Substitutions in a minibinder against a Thorarchaeota zinc-binding protein

The target was a zinc-binding protein from a Thorarchaeota archaeon.

Target sequence: MSDAKKIVIPCSGIGKAFGTVAREATYQLTETSHSDEFRTMCLPLLVAGDQEAVSLVQNSHVYTIDGCPKKCATLCIERIGVKVTKEVMVPKVLAANTEHKPDSLRNIGDGGRLLAKDIVQIILGDGCDEYE

Starting binder sequence: QYYLYGEPITIEELIERIRDRAKNASPRAQRAIRLIIDFARRERDFFTLFNLYGWLEDGKLDAVLARYNQ

The predicted pose of the binder on its target:
């Protein structure tokens, strides 16, 4: 039985709908039936060096959701010496589920919410286990 | 040049928007926001401010901060 919490950390990206999708996926994981398993963390607080935030992340299994190739959430986690358990890249998920396209920059719509669900499924490992 | 949803914005302007949204936040969230603003202003870190703005715009910052102290 694992004692460590799982922390999912979204990155908003640079004004892109994908950042909103990343946060929506985070809320689906942490505010639904998986809330006893997953927590989240405010990435800005971690970047600003809050010691409670840093300590929590350093003692957790971390999952990142990045909205663009800059991988800001992943890089921030790695800077504090933590190996990310799984990183999810929102554009890659969309490429596999093209009908789940967000409506707009500010309002992701039904497509964006379905894309967030796709991300949740990846993090939960629902479906096929992949060996790489 | 920085942008918020396709419109140009400066770091100082984004800070003002964050402070405006933070007016009704809990004392704990307000302290976190101040720490983040102080860091981002010092470092000229637009992307950290942008990320914070997203949490605030969603109305989720208090909930997120409450969870990590449990």

Every structure and binding outcome described here was predicted by computation, and none was measured in an assay.

In trial 1, the binding prediction for Y5Q/T48I/D58Q was a large loss. In the starting binder, Y5 had rested against target L105 and R106, T48 against target P44, and D58 had formed a salt bridge with target R23 and a hydrogen bond to target Y27. The variant could not be placed reliably on the target, and no single substitution could be blamed. The starting design remained the template, the best design so far and the basis for the next trial.

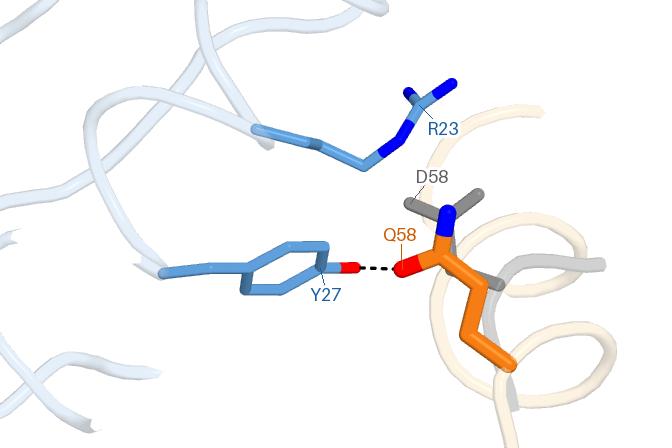
D58Q beside target R23 and Y27, with the old side chain in gray, the new one in orange and target residues in blue. These views use one predicted model apiece and draw its polar contacts as dashes; the discussion ignores those that don't recur across predictions.

Trial 2 tested K23R/F50Q/L61F, which tended to leave predicted binding alone. Binder position 23, in helix 1, had no lasting contact with the target as either residue, and position 61 met target C42 as either. Binder F50 had covered the target loop from S12 to G15, whereas Q50 reached only G13 and I14. A neutral result for a group can hide effects that cancel. The template was unchanged.

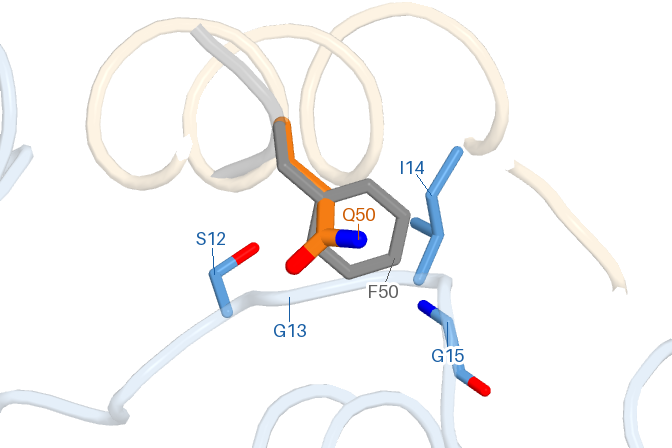
F50Q beside target S12, G13, I14 and G15.

In trial 3, it seemed that L35Y/W55A/L61I left predicted affinity far lower. Binder L35 had lain against target A48 and D50, W55 against target P10, Y27 and C42, and L61 against target C42. No dependable bound arrangement emerged for the variant. Removing the broad tryptophan ring was a plausible cause, since alanine cannot fill its space, but the trial did not isolate it. All three substitutions were dropped.

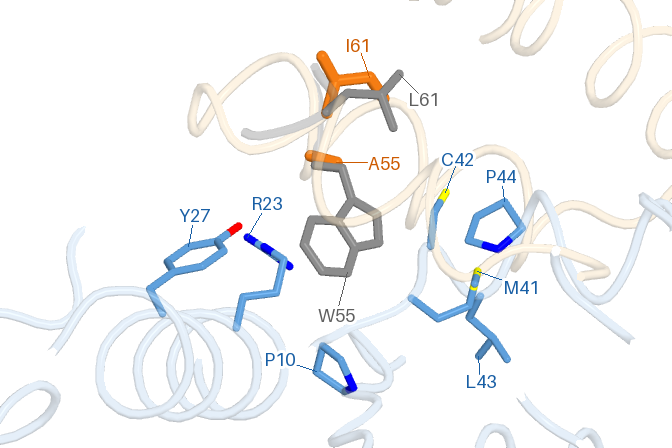
W55A and L61I, with the variant laid onto the earlier design's pose, near target P10, Y27 and C42.

For F50Q alone, in trial 4, the computed call was a gain. The binder's phenylalanine had sat on target S12 to G15, while the glutamine only grazed S12, G13 and I14, so added contact did not explain the result. A glycine-rich loop tends to expose polar backbone and may have suited an amide better than a bulky ring. The gain also suggested that K23R, L61F or both had offset it in trial 2. F50Q entered the template.

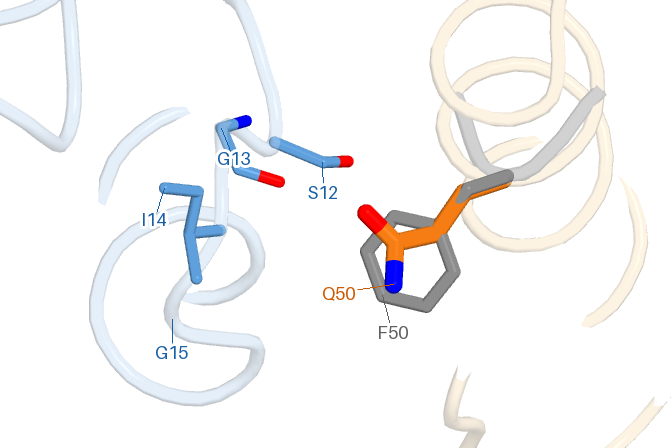
F50Q with target residues S12 through G15.

Trial 5 introduced V64Q, which tended to worsen modelled binding. V64, in binder helix 4, had fitted against target T40, M41 and C42, and glutamine kept only T40. Binder Y68 also lost target L45, although binder R28 gained a salt bridge with target E52. A compact nonpolar side chain probably suited this stretch of loop better than a longer, polar one. The template kept V64.

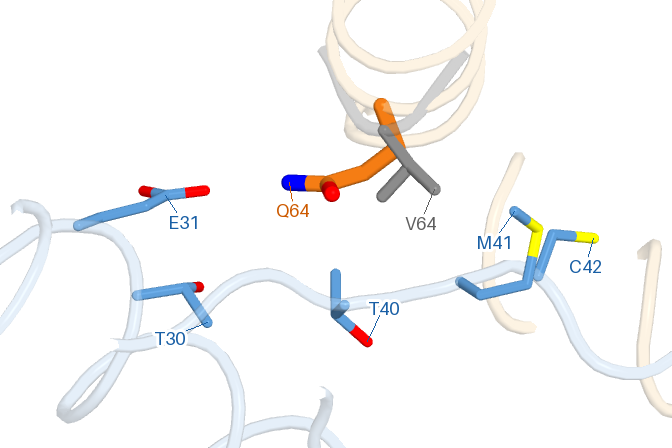
V64Q near target T40, M41 and C42.

Y53P, in trial 6, appeared to leave predicted affinity much lower. Binder Y53 had made no persistent contact with the target, yet the variant yielded no trustworthy complex. The position lay within helix 3, and proline lacks the backbone amide hydrogen that a helix needs, so it probably distorted the segment carrying binder N51, L52 and W55. The substitution was discarded.

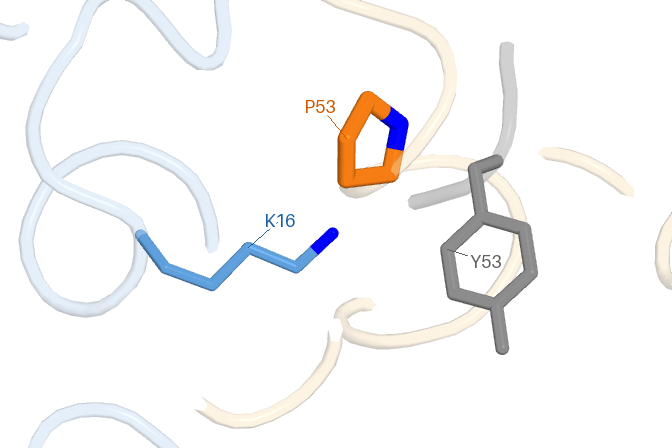
Y53P, with the variant laid onto the earlier design's pose, shown with target K16.

The binding prediction for I36T in trial 7 was a loss. I36, in binder helix 2, had contacted target P44 and L45, while threonine touched P44 and A48. Binder V64 also lost target C42, and binder Y68 lost target L45. New salt bridges from binder R28 to target D50 and E52 did not rescue the variant. The smaller, more polar threonine likely covered this hydrophobic patch less well, and I36 stayed.

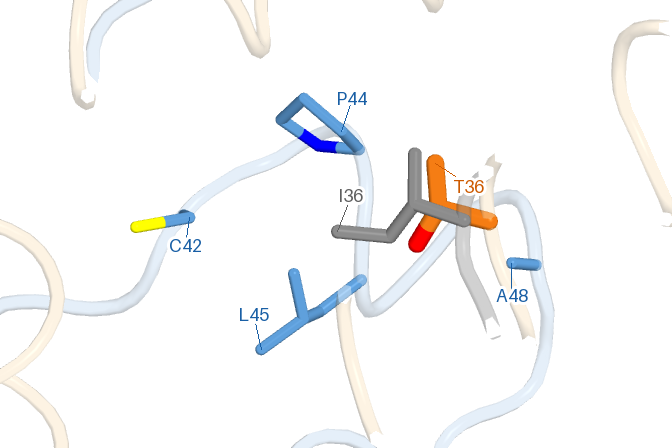
I36T beside target C42, P44, L45 and A48.

Trial 8 brought F39Y/F47H/Y68M, which tended to improve predicted binding. Binder Y39 lay on target V47 and A48, as the phenylalanine had. Binder F47 had only brushed target K70, whereas H47 met target C11, S12 and C72 and hydrogen-bonded to the S12 backbone. Binder M68 gave up the tyrosine's hydrogen bond to the target C42 backbone, but kept target M41, L45 and L56 and added E52 and A53, perhaps because its flexible chain followed the surface more closely. The credit could not be divided, and all three joined the template.

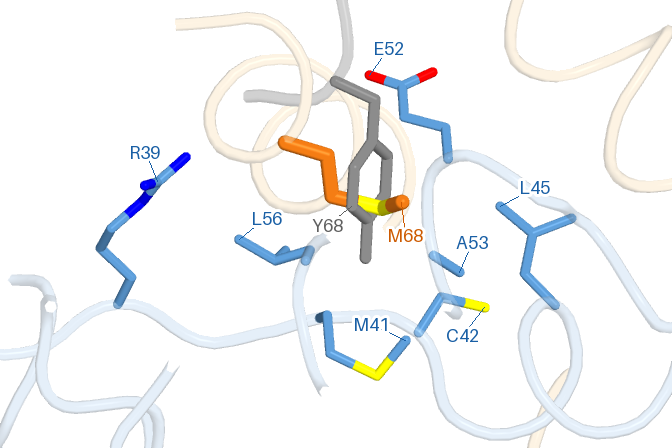
Y68M among target M41, C42, L45, E52, A53 and L56.

In trial 9, H47A seemed to leave computed affinity about where it was. Alanine lost all of the histidine's contacts, including the hydrogen bond to target S12, while binder Y5, Q50 and W55 picked up target G15, I14 and M41, respectively. Either these compensated or the histidine had contributed little to the preceding gain. A visible hydrogen bond is not proof that a residue matters. The template retained H47.

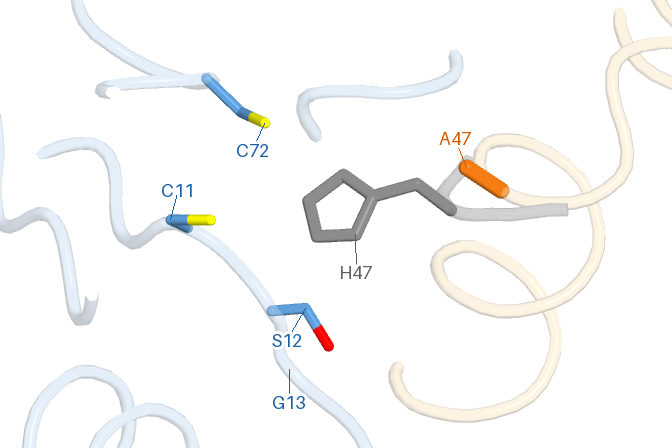
H47A near target C11, S12, G13 and C72.

The computed call for R67Y in trial 10 was essentially no change. Binder R67 had hydrogen-bonded to the backbone of target S35, but also lay against target R39, close to a like charge. Tyrosine contacted target R39 and L56 with neither the repulsion nor the hydrogen bond, which may have been an even trade. R67 was kept.

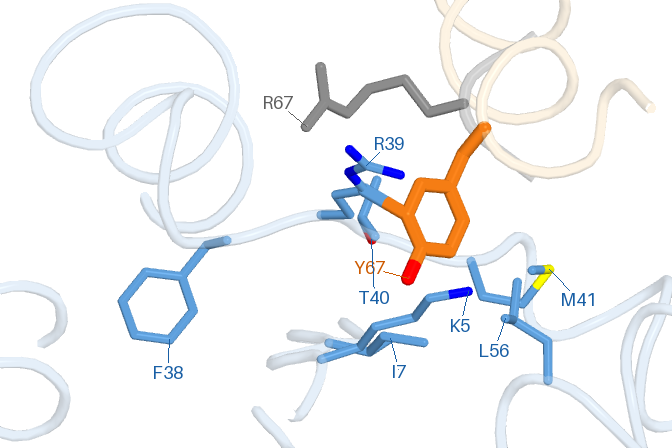
R67Y near target F38, R39 and L56.

Trial 11 tested D58N, which tended to strengthen predicted binding. D58, in binder helix 3, had formed a salt bridge with target R23 and both leaned on and hydrogen-bonded to target Y27. Asparagine kept only the hydrogen bond. Elsewhere, binder Y5 and Q50 gained target I14, binder W55 exchanged target Y27 for M41, and binder H47 lost target C72. A neutral amide costs less to remove from water than a carboxylate, which may have outweighed the salt bridge. N58 was carried forward.

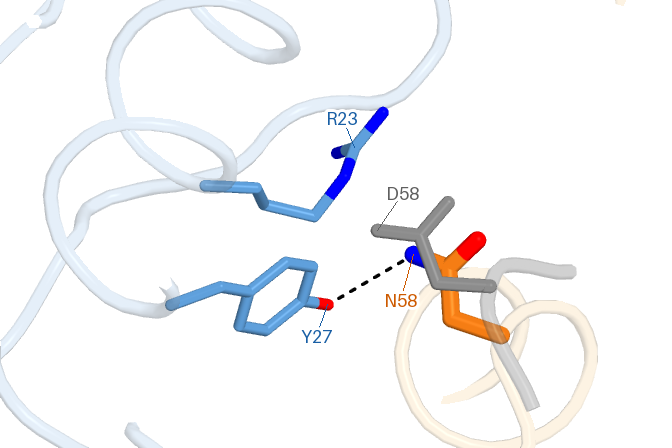
D58N beside target R23 and Y27.

Tried on this template in trial 12, V64Q again appeared to leave modelled affinity lower. This time the glutamine kept the valine's contacts with target T40 and M41 and added a hydrogen bond to the T40 backbone. However, binder I36 lost target A48, and binder N51 and Q70 lost their hydrogen bonds to target S12 and R39. Accommodating the longer side chain may have unsettled other parts of the interface. V64 remained.

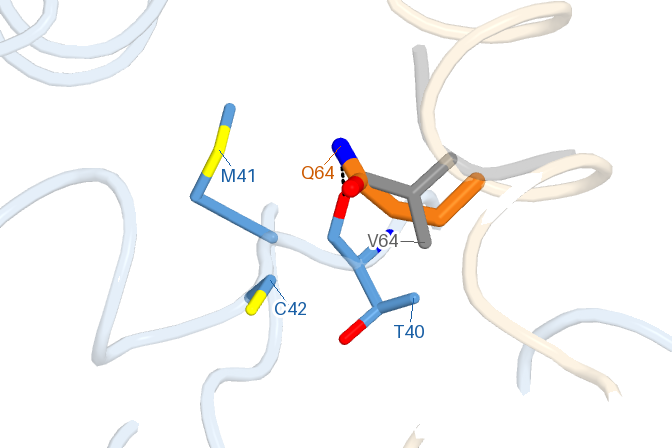
V64Q beside target T40, M41 and C42.

In trial 13, the binding prediction for T48Y was a large loss. T48, in binder helix 3, had touched only target P44, and tyrosine extended this to L43 and V47. Meanwhile binder R28 lost its salt bridge with target D50, and binder I36 and W55 lost target A48 and M41. The ring possibly acted as a wedge, gaining local contact at the expense of the wider fit. The template kept T48.

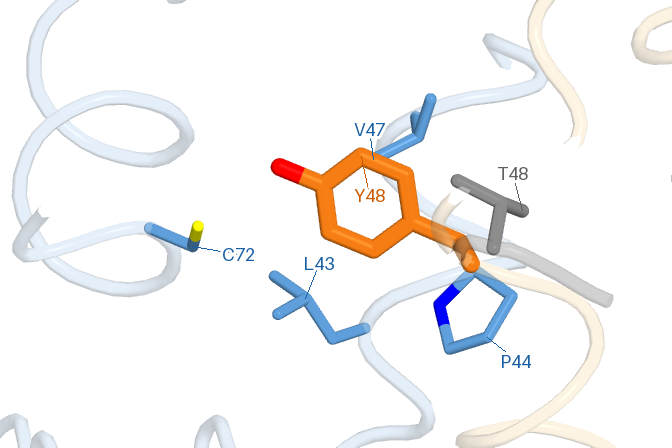
T48Y near target L43, P44, V47 and C72.

Trial 14 combined T48Y/N58D/V64Q, which tended to weaken predicted binding. Binder Y48 reached target L43, P44, V47 and C76, D58 regained the salt bridge with target R23, and Q64 hydrogen-bonded to the target T40 backbone. Binder R28 and I36 again lost target D50 and A48. Each new residue had been the poorer choice when compared singly, yet the loss was smaller than for T48Y alone, for reasons the contacts did not settle. None was adopted.

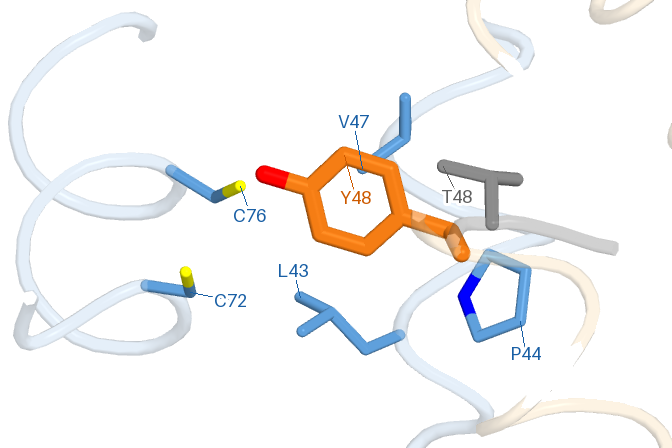
T48Y with target L43, P44, V47, C72 and C76.

In trial 15, it seemed that N58V left computed affinity lower. Valine could not make the asparagine's hydrogen bond to target Y27 and hardly reached that residue. Binder R28 also lost its salt bridges with target D50 and E52. Read alongside trial 11, this suggested that removing the charge was not enough, and that the position did best with a neutral side chain that could still hydrogen-bond. N58 stayed.

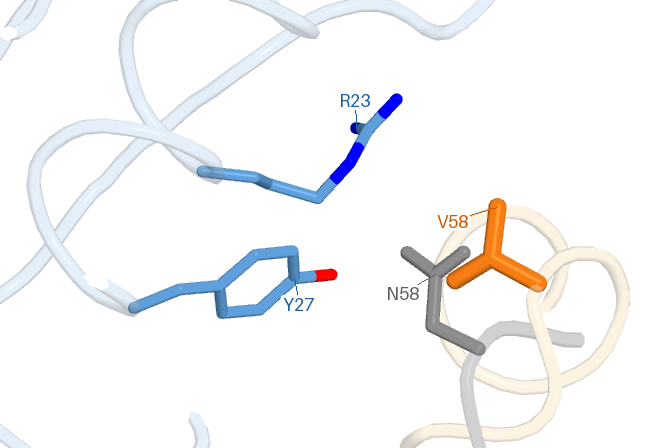
N58V beside target R23 and Y27.

The predicted call for M68I in trial 16 was little or no change. Binder M68 had contacted target M41, E52, A53 and L56, and the shorter, branched isoleucine kept only M41 and E52. The position apparently tolerated more than one aliphatic shape. The template retained M68.

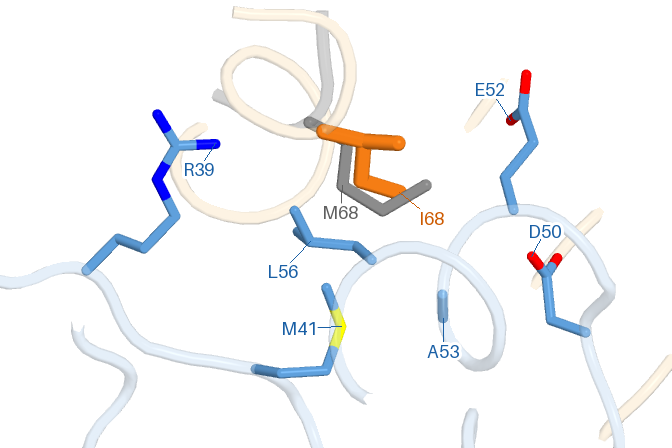
M68I among target M41, E52, A53 and L56.

The best design overall was the template from trial 11, carrying F39Y/F47H/F50Q/D58N/Y68M. It was predicted to bind far better than the starting design, and its interface was modelled with confidence.

Final binder sequence: QYYLYGEPITIEELIERIRDRAKNASPRAQRAIRLIIDYARRERDFHTLQNLYGWLENGKLDAVLARMNQ

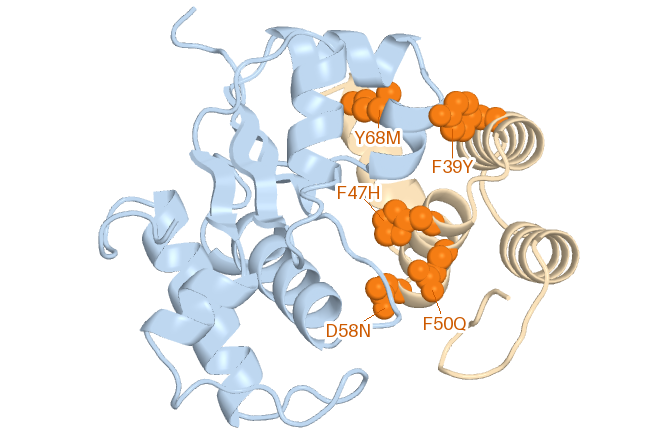
The whole final complex, with the target in pale blue, the binder in pale orange and side chains that differ from the start as orange spheres.

The predictions favored a binder with a largely hydrophobic face over target T40 to A48. On binder helix 2, L35, I36 and Y39 covered target P44, L45, V47 and A48, and position 36 did better with isoleucine than threonine. On helix 3, the small T48 and the nonpolar L52 met target P44, while the large ring of W55 spanned target P10 and T40 to C42, though it was never tested alone. On helix 4, L61, a compact V64 and either methionine or isoleucine at 68 completed the face.

Around that face, the predictions favored neutral amides at two binder positions: glutamine at 50, beside target I14, and asparagine at 58, hydrogen-bonded to target Y27. The final model also had salt bridges from binder R28 to target D50 and E52, E57 to target R106 and K60 to target E31, none of them probed directly. Binder positions 47 and 67 tolerated the single substitutions tried. The choices to avoid in the binder were proline within helix 3, a bulky ring at 48, threonine at 36, valine at 58 and glutamine at 64, even where the new side chain gained contacts of its own.